# Computed effects of antibody substitutions against a SHOCT-like domain protein

## Target surface and starting point

The surface covered by the binder on the SHOCT-like domain-containing protein from Succinivibrionaceae is largely helical and greasy. Helical residues A15, M18, A19, F22, I36, F39, L40, G42 and A43 supply most of it, with F27, L28 and T45 in loops. Charged E32, K35 and D38 lie among them.

Target sequence: MTPKQFESEMNYLVARHMAECFLKQGFLTKTEFRKIDDFLIGAFTPLIGKLLTLSLDKSGDKSE

The binder is an antibody Fv with a heavy chain (HC) and a light chain (LC), each numbered sequentially from its first residue. Every structure and every binding effect described here is computed; none is measured.

Starting design: VH: EVQLVQSGPEVKKPGASIKVSCRASGYNFRFYPTTWVRQAPGQGLEWMGWIDALLGLTNSAQKFQGRVTMTTDTSTSTAYMEVRSLRSDDTAVYYCARQEIDEDSGGSLDYWGQGTLVTVSS VL: DIVMTQSPLSLPVTLGQPASISCRSSRGLLHSNGNNRLNWFQQRPGQSPRRLIHNASNRASGVPDRFSGSGSRTDFTLKISRVEAEDVGVYYCMQSLQQPLTFGQGTKVEIK

In silico complex, binder last:
């Protein structure tokens, strides 16, 4: 993994974690979190970290 | 109604800085990043970067890194973009736009400010 | 970076006739959700850009149905079925699959 790709992975994971905290606190719905996560994937282009999103999509949970 | 209202036109000397404001209304400012795009006279559109008020994150195009600072004031729903060390080739109309994050909207720029003309002349 | 290439760059048109603008990307724009992340904007003289199309073919609210988008992967087209005087301006495609967001060079539409 290149230093640039490592930085992208870390930036994504940090940003995603901040959004997850808002989800747990009830400031975001699951749908809003998915939208934010998709934006972060486009912003930071993670290769490994985006696998977390695939797992979430397969769960199929669309409740608030 | 979604609106983005920008600060007025400015004339600057090379080496100066400019701070453009973009006041948002009609939506929850926290949930949509604000994206900045510029257009030199007679030229196309160039993405500069974005800022997000929810997470406090920003990203800018590589050519502007080190010269551009983006900030927000959530109490007034206002985004700011500052360009330092202005050069004549920074003469452009600077736009703010709302960054759509809804999957159905494809990450588009759905609402645009009216633009701010910044002229850099010696 | 994803390079976006428009053609033609200048498009003189006759009122009431169809017009077509091509946009090609240097890589595929298909998102994992099945949508192509390709957008079209109209910039009338002296105005800011206005979104016409997102996801390659979805018209934005308030956009007349004479505007249509099509294409997939790397090749996309904006069509105006019957050009009206108000359609004069510059049209831009933009990819929104990944940052940096990148635009085509623009296509200037004029009434001849």

The modelling finds no reliable placement for this starting antibody on the target, so its contacts cannot be described. It serves as the first current lead. A variant that ranks above the current lead replaces it; otherwise the lead stands.

## 1. HC P33D

The substitution P33D, in CDR-H1, is inferior by the score, and the starting design remains the current lead. Neither version has a dependable placement, so no contact explains the result. The chemical change is large: a compact, nonpolar proline becomes a negatively charged aspartate. A buried charge would plausibly be costly here, but that is only an inference.

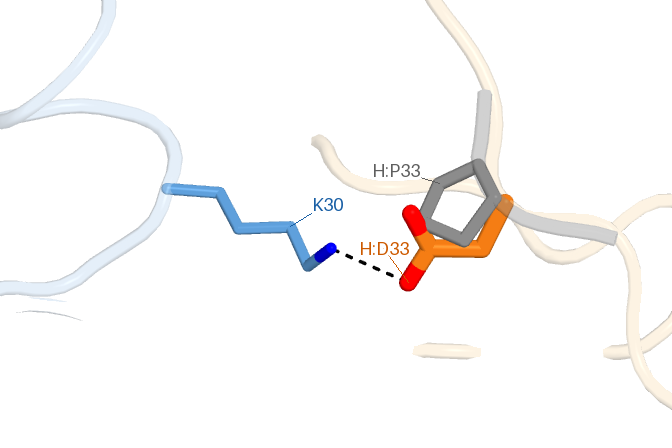
HC P33D in close-up, old side chain gray, new one orange and target K30 blue, with the old binder laid onto the new pose. Dashes in these pictures mark polar contacts in a single prediction; a bond that most other predictions lack is treated as absent in the text.

## 2. HC Q99K/LC R37S/LC Q99T

This variant changes CDR-H3 (HC Q99K), CDR-L1 (LC R37S) and CDR-L3 (LC Q99T), and its predicted binding is reduced. The current lead is unchanged. Together the substitutions add a positive charge to the heavy chain, remove one from the light chain and shorten a polar side chain. With no trustworthy contacts before or after, the loss cannot be assigned to any one of them.

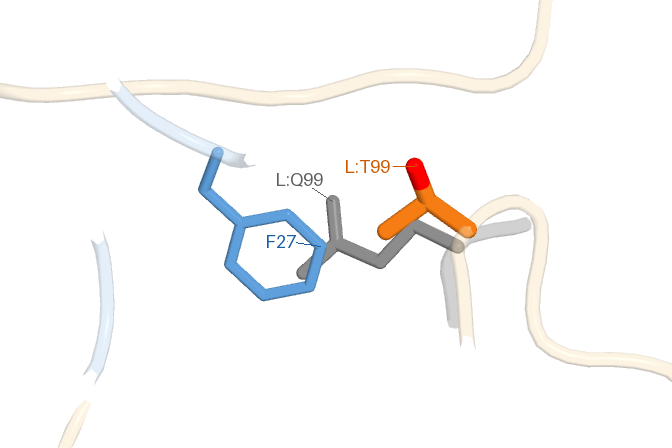
LC Q99T in close-up with target F27, the old binder laid onto the new pose.

## 3. LC Q99D

Here LC Q99D, in CDR-L3, is tested alone and is predicted to weaken binding, so the starting design is kept. Glutamine is neutral and polar; aspartate is shorter and negatively charged. The added charge may be what hurts, but the models place neither version firmly enough to show what it would meet on the target.

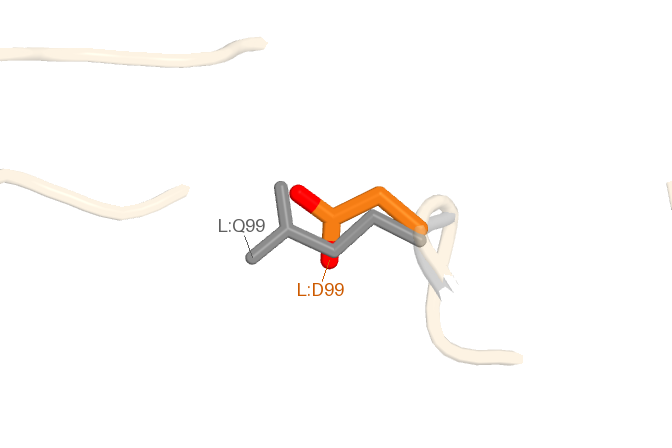
LC Q99D in close-up, the old binder laid onto the new pose, with no target residue close enough to be drawn.

## 4. HC F31Y/HC L54I/HC D102E

Three conservative substitutions, F31Y in CDR-H1, L54I in CDR-H2 and D102E in CDR-H3, together give a variant that is inferior by the score. It is not carried forward. The first adds a hydroxyl to an aromatic ring, the second changes the branching of a nonpolar side chain, and the third lengthens an acid. Without a settled interface, the contacts neither explain the drop nor separate the three effects.

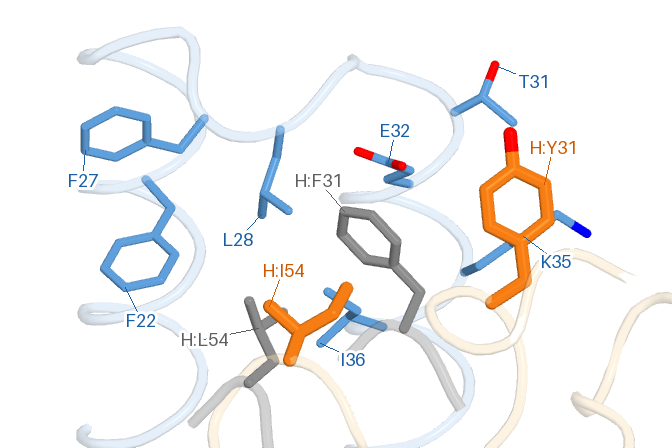
HC L54I and HC F31Y in close-up with target F22, F27, L28, T31, E32, K35 and I36.

## 5. HC L57G

Predicted binding is reduced by L57G in CDR-H2, and the current lead stays as it is. Glycine removes the whole nonpolar side chain and lets the backbone flex more. Either change could disturb the loop, though no reliable target contact is available to test that idea.

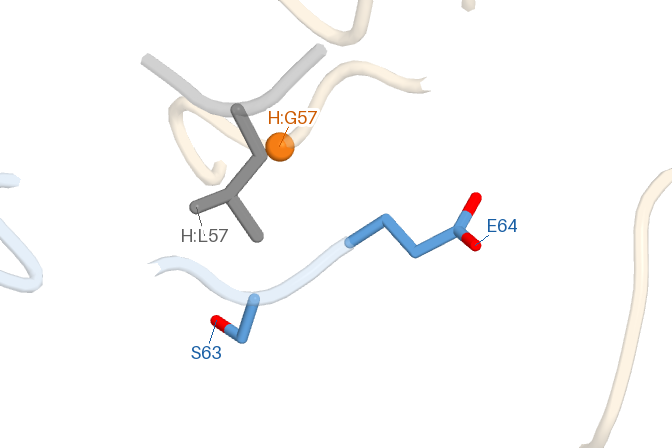
HC L57G in close-up with target S63 and E64, the old binder laid onto the new pose.

## 6. HC D52Y

The substitution D52Y, in CDR-H2, is far superior by the score and becomes the current lead. The old aspartate has no defined partner, because the starting design lacks a dependable placement. The new tyrosine lies against target I36 and F39 in a pose the modelling now supports. A likely reason is that a broad aromatic ring suits this nonpolar patch better than a small negative charge.

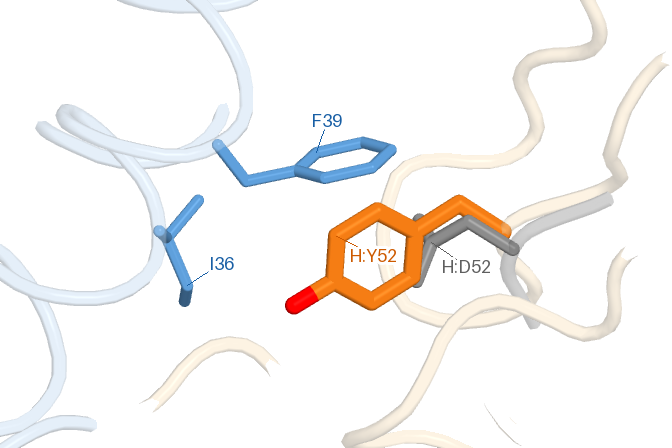
HC D52Y in close-up with target I36 and F39.

## 7. HC Y52K

Exchanging the new tyrosine for lysine, Y52K, is predicted to weaken binding by a large margin. The Y52 design remains the current lead. Y52 covers target I36 and F39, whereas the lysine variant has no reliable placement at all. Lysine is long enough to reach but carries a positive charge and no ring, which plausibly makes it a poor match for two nonpolar residues.

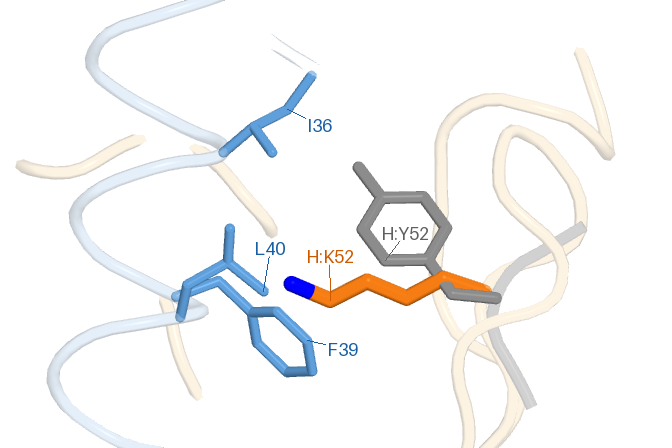
HC Y52K in close-up with target I36, F39 and L40, the variant laid onto the earlier design's pose.

## 8. HC W50I/HC L55I/HC I101E

With W50I and L55I in CDR-H2 and I101E in CDR-H3, this variant is far inferior by the score, and the current lead is retained. In that lead, W50 rests on target F39 and F44, L55 on A19 and L40, and I101 on K35, I36 and F39. The variant loses its dependable pose. Placing an acid against I36 and F39 is a plausible cost, but the three substitutions come together and their shares cannot be separated.

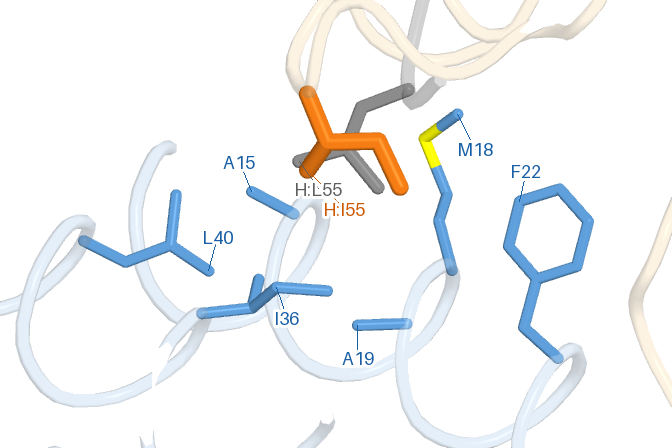
HC L55I in close-up with target A15, M18, A19, F22, I36 and L40.

## 9. HC Y52R

Position 52 changes again, this time to arginine: Y52R leaves predicted binding greatly reduced. The current lead still carries Y52. The tyrosine's contacts with target I36 and F39 give way to a model without a trustworthy placement. As with lysine, a positive charge probably suits this nonpolar patch badly, and arginine's greater size does not rescue it.

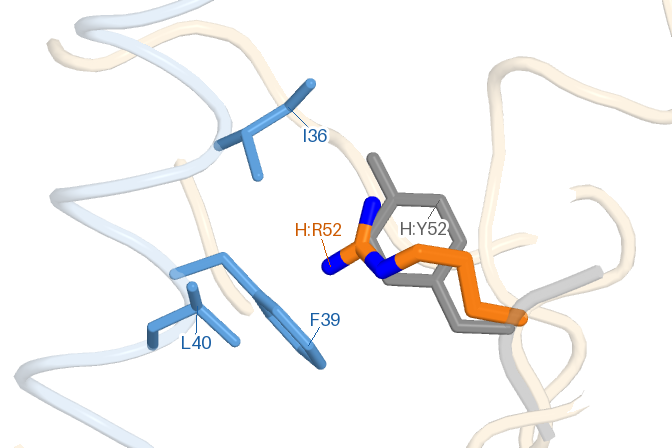
HC Y52R in close-up with target I36, F39 and L40, the variant laid onto the earlier design's pose.

## 10. HC N59Q/HC D102L/HC E103Y

This variant combines N59Q in CDR-H2 with D102L and E103Y in CDR-H3. It is superior by the score and becomes the current lead. N59 only grazes target A43 and F44, while the side chain of Q59 hydrogen-bonds to the backbone of A43. D102 forms a salt bridge with K35, which L102 gives up for slight contact with E32, K35 and I36. E103 sits close to D38, a like charge; Y103 instead makes a hydrogen bond to K35 through its own backbone. Removing that repulsion may help, but the gain belongs to the combination.

Contacts also shift elsewhere. HC R30 gains F27, LC H31 gains D38 and LC Q98 gains G42, while W50 loses F44, L54 loses I36 and I101 loses K35.

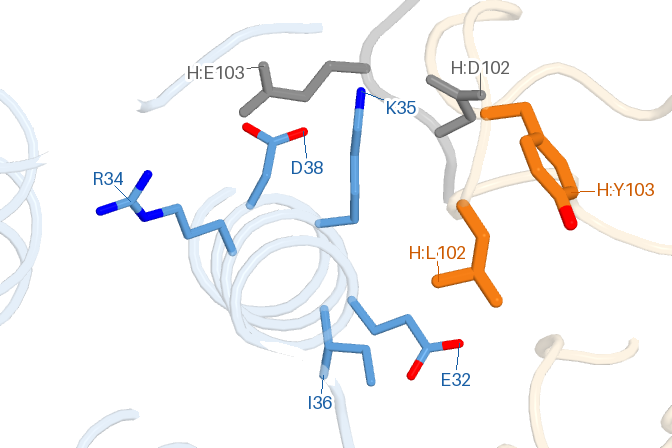
HC D102L and HC E103Y in close-up with target E32, R34, K35, I36 and D38.

## 11. HC Y52N/HC Q59N/LC Q99R

Two CDR-H2 substitutions, HC Y52N and HC Q59N, join LC Q99R in CDR-L3, and predicted binding falls far below that of the current lead, which stands. Y52 loses I36 and F39, and N52 merely brushes M18. N59 has no lasting target contact in place of the hydrogen bond to A43. LC Q99 shares a backbone-to-backbone hydrogen bond with G42 and lies on A43; R99 forms a salt bridge with E32 instead. The whole pose differs, so that new ion pair does not offset the combined losses.

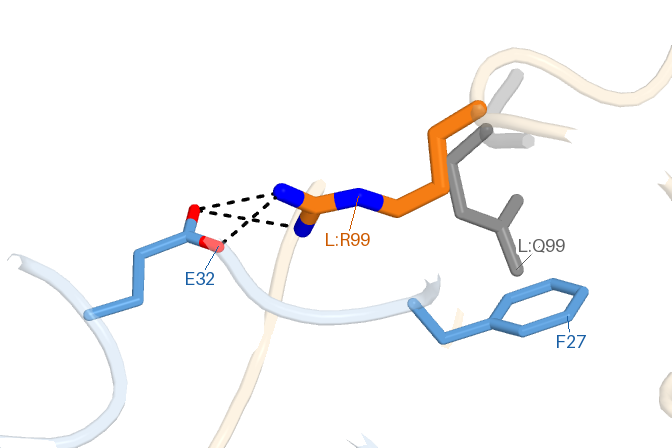
LC Q99R in close-up with target F27 and E32, the old binder laid onto the new pose.

## 12. HC L102Q

The single substitution L102Q, in CDR-H3, is inferior by the score and is not adopted. L102 makes light contact with target E32, K35 and I36; Q102 keeps only a light touch on K35. Losing nonpolar character beside I36 may contribute. Around it, R30, F31 and L54 let go of F27, while L54 gains I36, I101 gains K35 and Y103 gains D38. These mixed shifts do not fully account for the result.

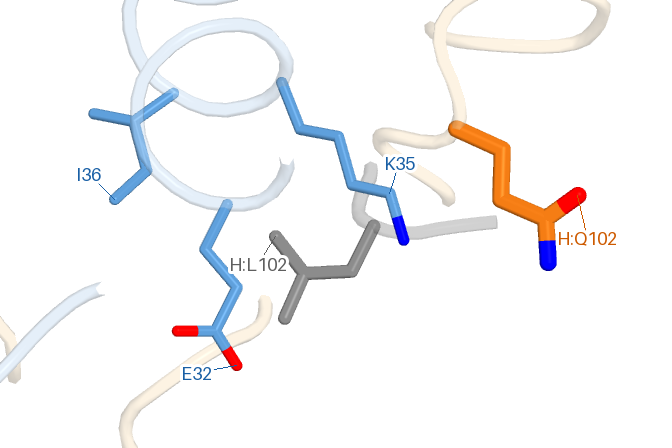
HC L102Q in close-up with target E32, K35 and I36.

## 13. HC D104R

Reversing a charge in CDR-H3, D104R is predicted to weaken binding, so the current lead holds. D104 has slight contact with target K35. R104 moves to E64, lying against it and forming a hydrogen bond through the arginine's backbone. R30, F31 and L54 again lose F27, although F31 gains E32, L54 gains I36 and I101 gains K35. The contact gained at E64 evidently does not compensate, and the contacts alone do not show why.

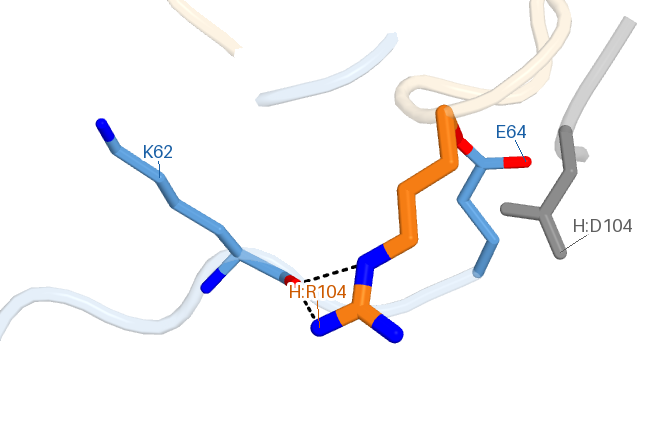
HC D104R in close-up with target K62 and E64, the old binder laid onto the new pose.

## 14. HC F31M/HC L55P/HC Y103I

Substitutions in all three heavy-chain loops, F31M, L55P and Y103I, make a variant that is far inferior by the score. The current lead is kept. F31 covers F27 and L28, whereas M31 meets L28, E32 and I36. L55 fits among M18, A19, F22 and L40, but P55 has only faint contact with M18, A19, F22 and I36. Y103's backbone hydrogen bond to K35 disappears, and I103 rests on D38. Proline's smaller, rigid side chain probably fills the pocket less well, though the other two changes may share the blame.

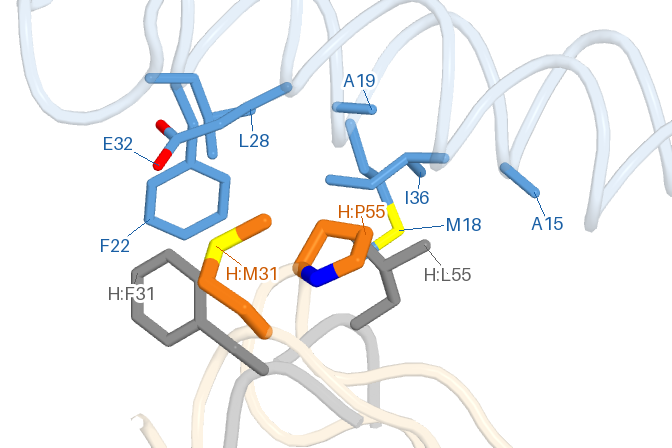
HC L55P and HC F31M in close-up with target A15, M18, A19, F22, L28, E32 and I36.

## 15. HC Y52N/HC I101F/LC Q99E

This variant joins HC Y52N, HC I101F and LC Q99E, and its predicted binding is greatly reduced, leaving the current lead in place. In that lead, Y52 and I101 both lie on target I36 and F39, and LC Q99 bonds backbone to backbone with G42 while resting on A43. None of these contacts can be confirmed in the variant, which has no dependable pose. Small, polar asparagine is a plausible weak point, but the three effects are not isolated.

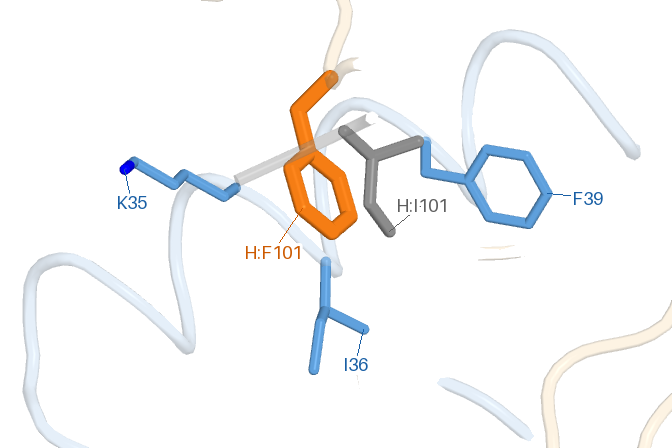
HC I101F in close-up with target K35, I36 and F39.

## Final design

The overall best is the variant from trial 10, which combines D52Y with N59Q/D102L/E103Y, all in HC. It is far superior to the starting design by the score, and its modelled interface is confident.

Final design: VH: EVQLVQSGPEVKKPGASIKVSCRASGYNFRFYPTTWVRQAPGQGLEWMGWIYALLGLTQSAQKFQGRVTMTTDTSTSTAYMEVRSLRSDDTAVYYCARQEILYDSGGSLDYWGQGTLVTVSS VL: DIVMTQSPLSLPVTLGQPASISCRSSRGLLHSNGNNRLNWFQQRPGQSPRRLIHNASNRASGVPDRFSGSGSRTDFTLKISRVEAEDVGVYYCMQSLQQPLTFGQGTKVEIK

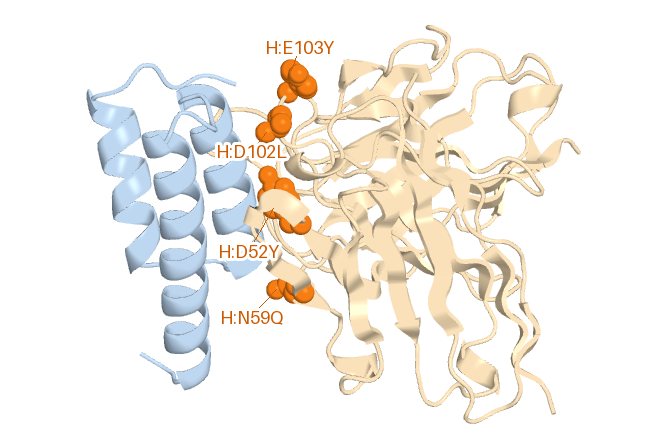
The whole final complex, target pale blue and binder pale orange, with side chains that differ from the start shown as orange spheres.

## What this target wants from a binder

The predictions favor a nonpolar heavy-chain surface against the target's helices, centered on I36 and F39. HC position 52 is the clearest case: tyrosine is strongly preferred over aspartate, lysine and arginine in single substitutions, and both combinations containing asparagine also fare far worse. An aromatic ring belongs here, not a charge.

Around it, W50, L55 and I101 supply further nonpolar contact, and L54 and F31 reach toward F27. Keeping these residues is the safer choice, but their replacements were only tried in combinations, so their individual worth is unproven. P33 rests on F39 in the final model, and aspartate there is disfavored even on its own.

The rim asks for more selective polarity. Q59 offers its side chain to the backbone of A43, a useful contact whose separate value is unknown. At HC 102, leucine is preferred over glutamine, while aspartate's salt bridge with K35 did not prevent the combined switch to leucine from ranking higher. An acid at HC 103 risks repulsion from D38. At HC 104, aspartate is preferred over arginine.

On the light chain, H31 and R37 both engage D38, which suits a hydrogen-bonding or positive side chain. Q98 lies on G42 and T45, and Q99 bonds to G42 through its backbone. Aspartate at LC 99 is disfavored alone, and threonine, arginine and glutamate appear only in combinations that lose ground, so glutamine is the prudent choice. Overall, the predictions favor protecting the nonpolar core first and placing charges only where the target offers an opposite one.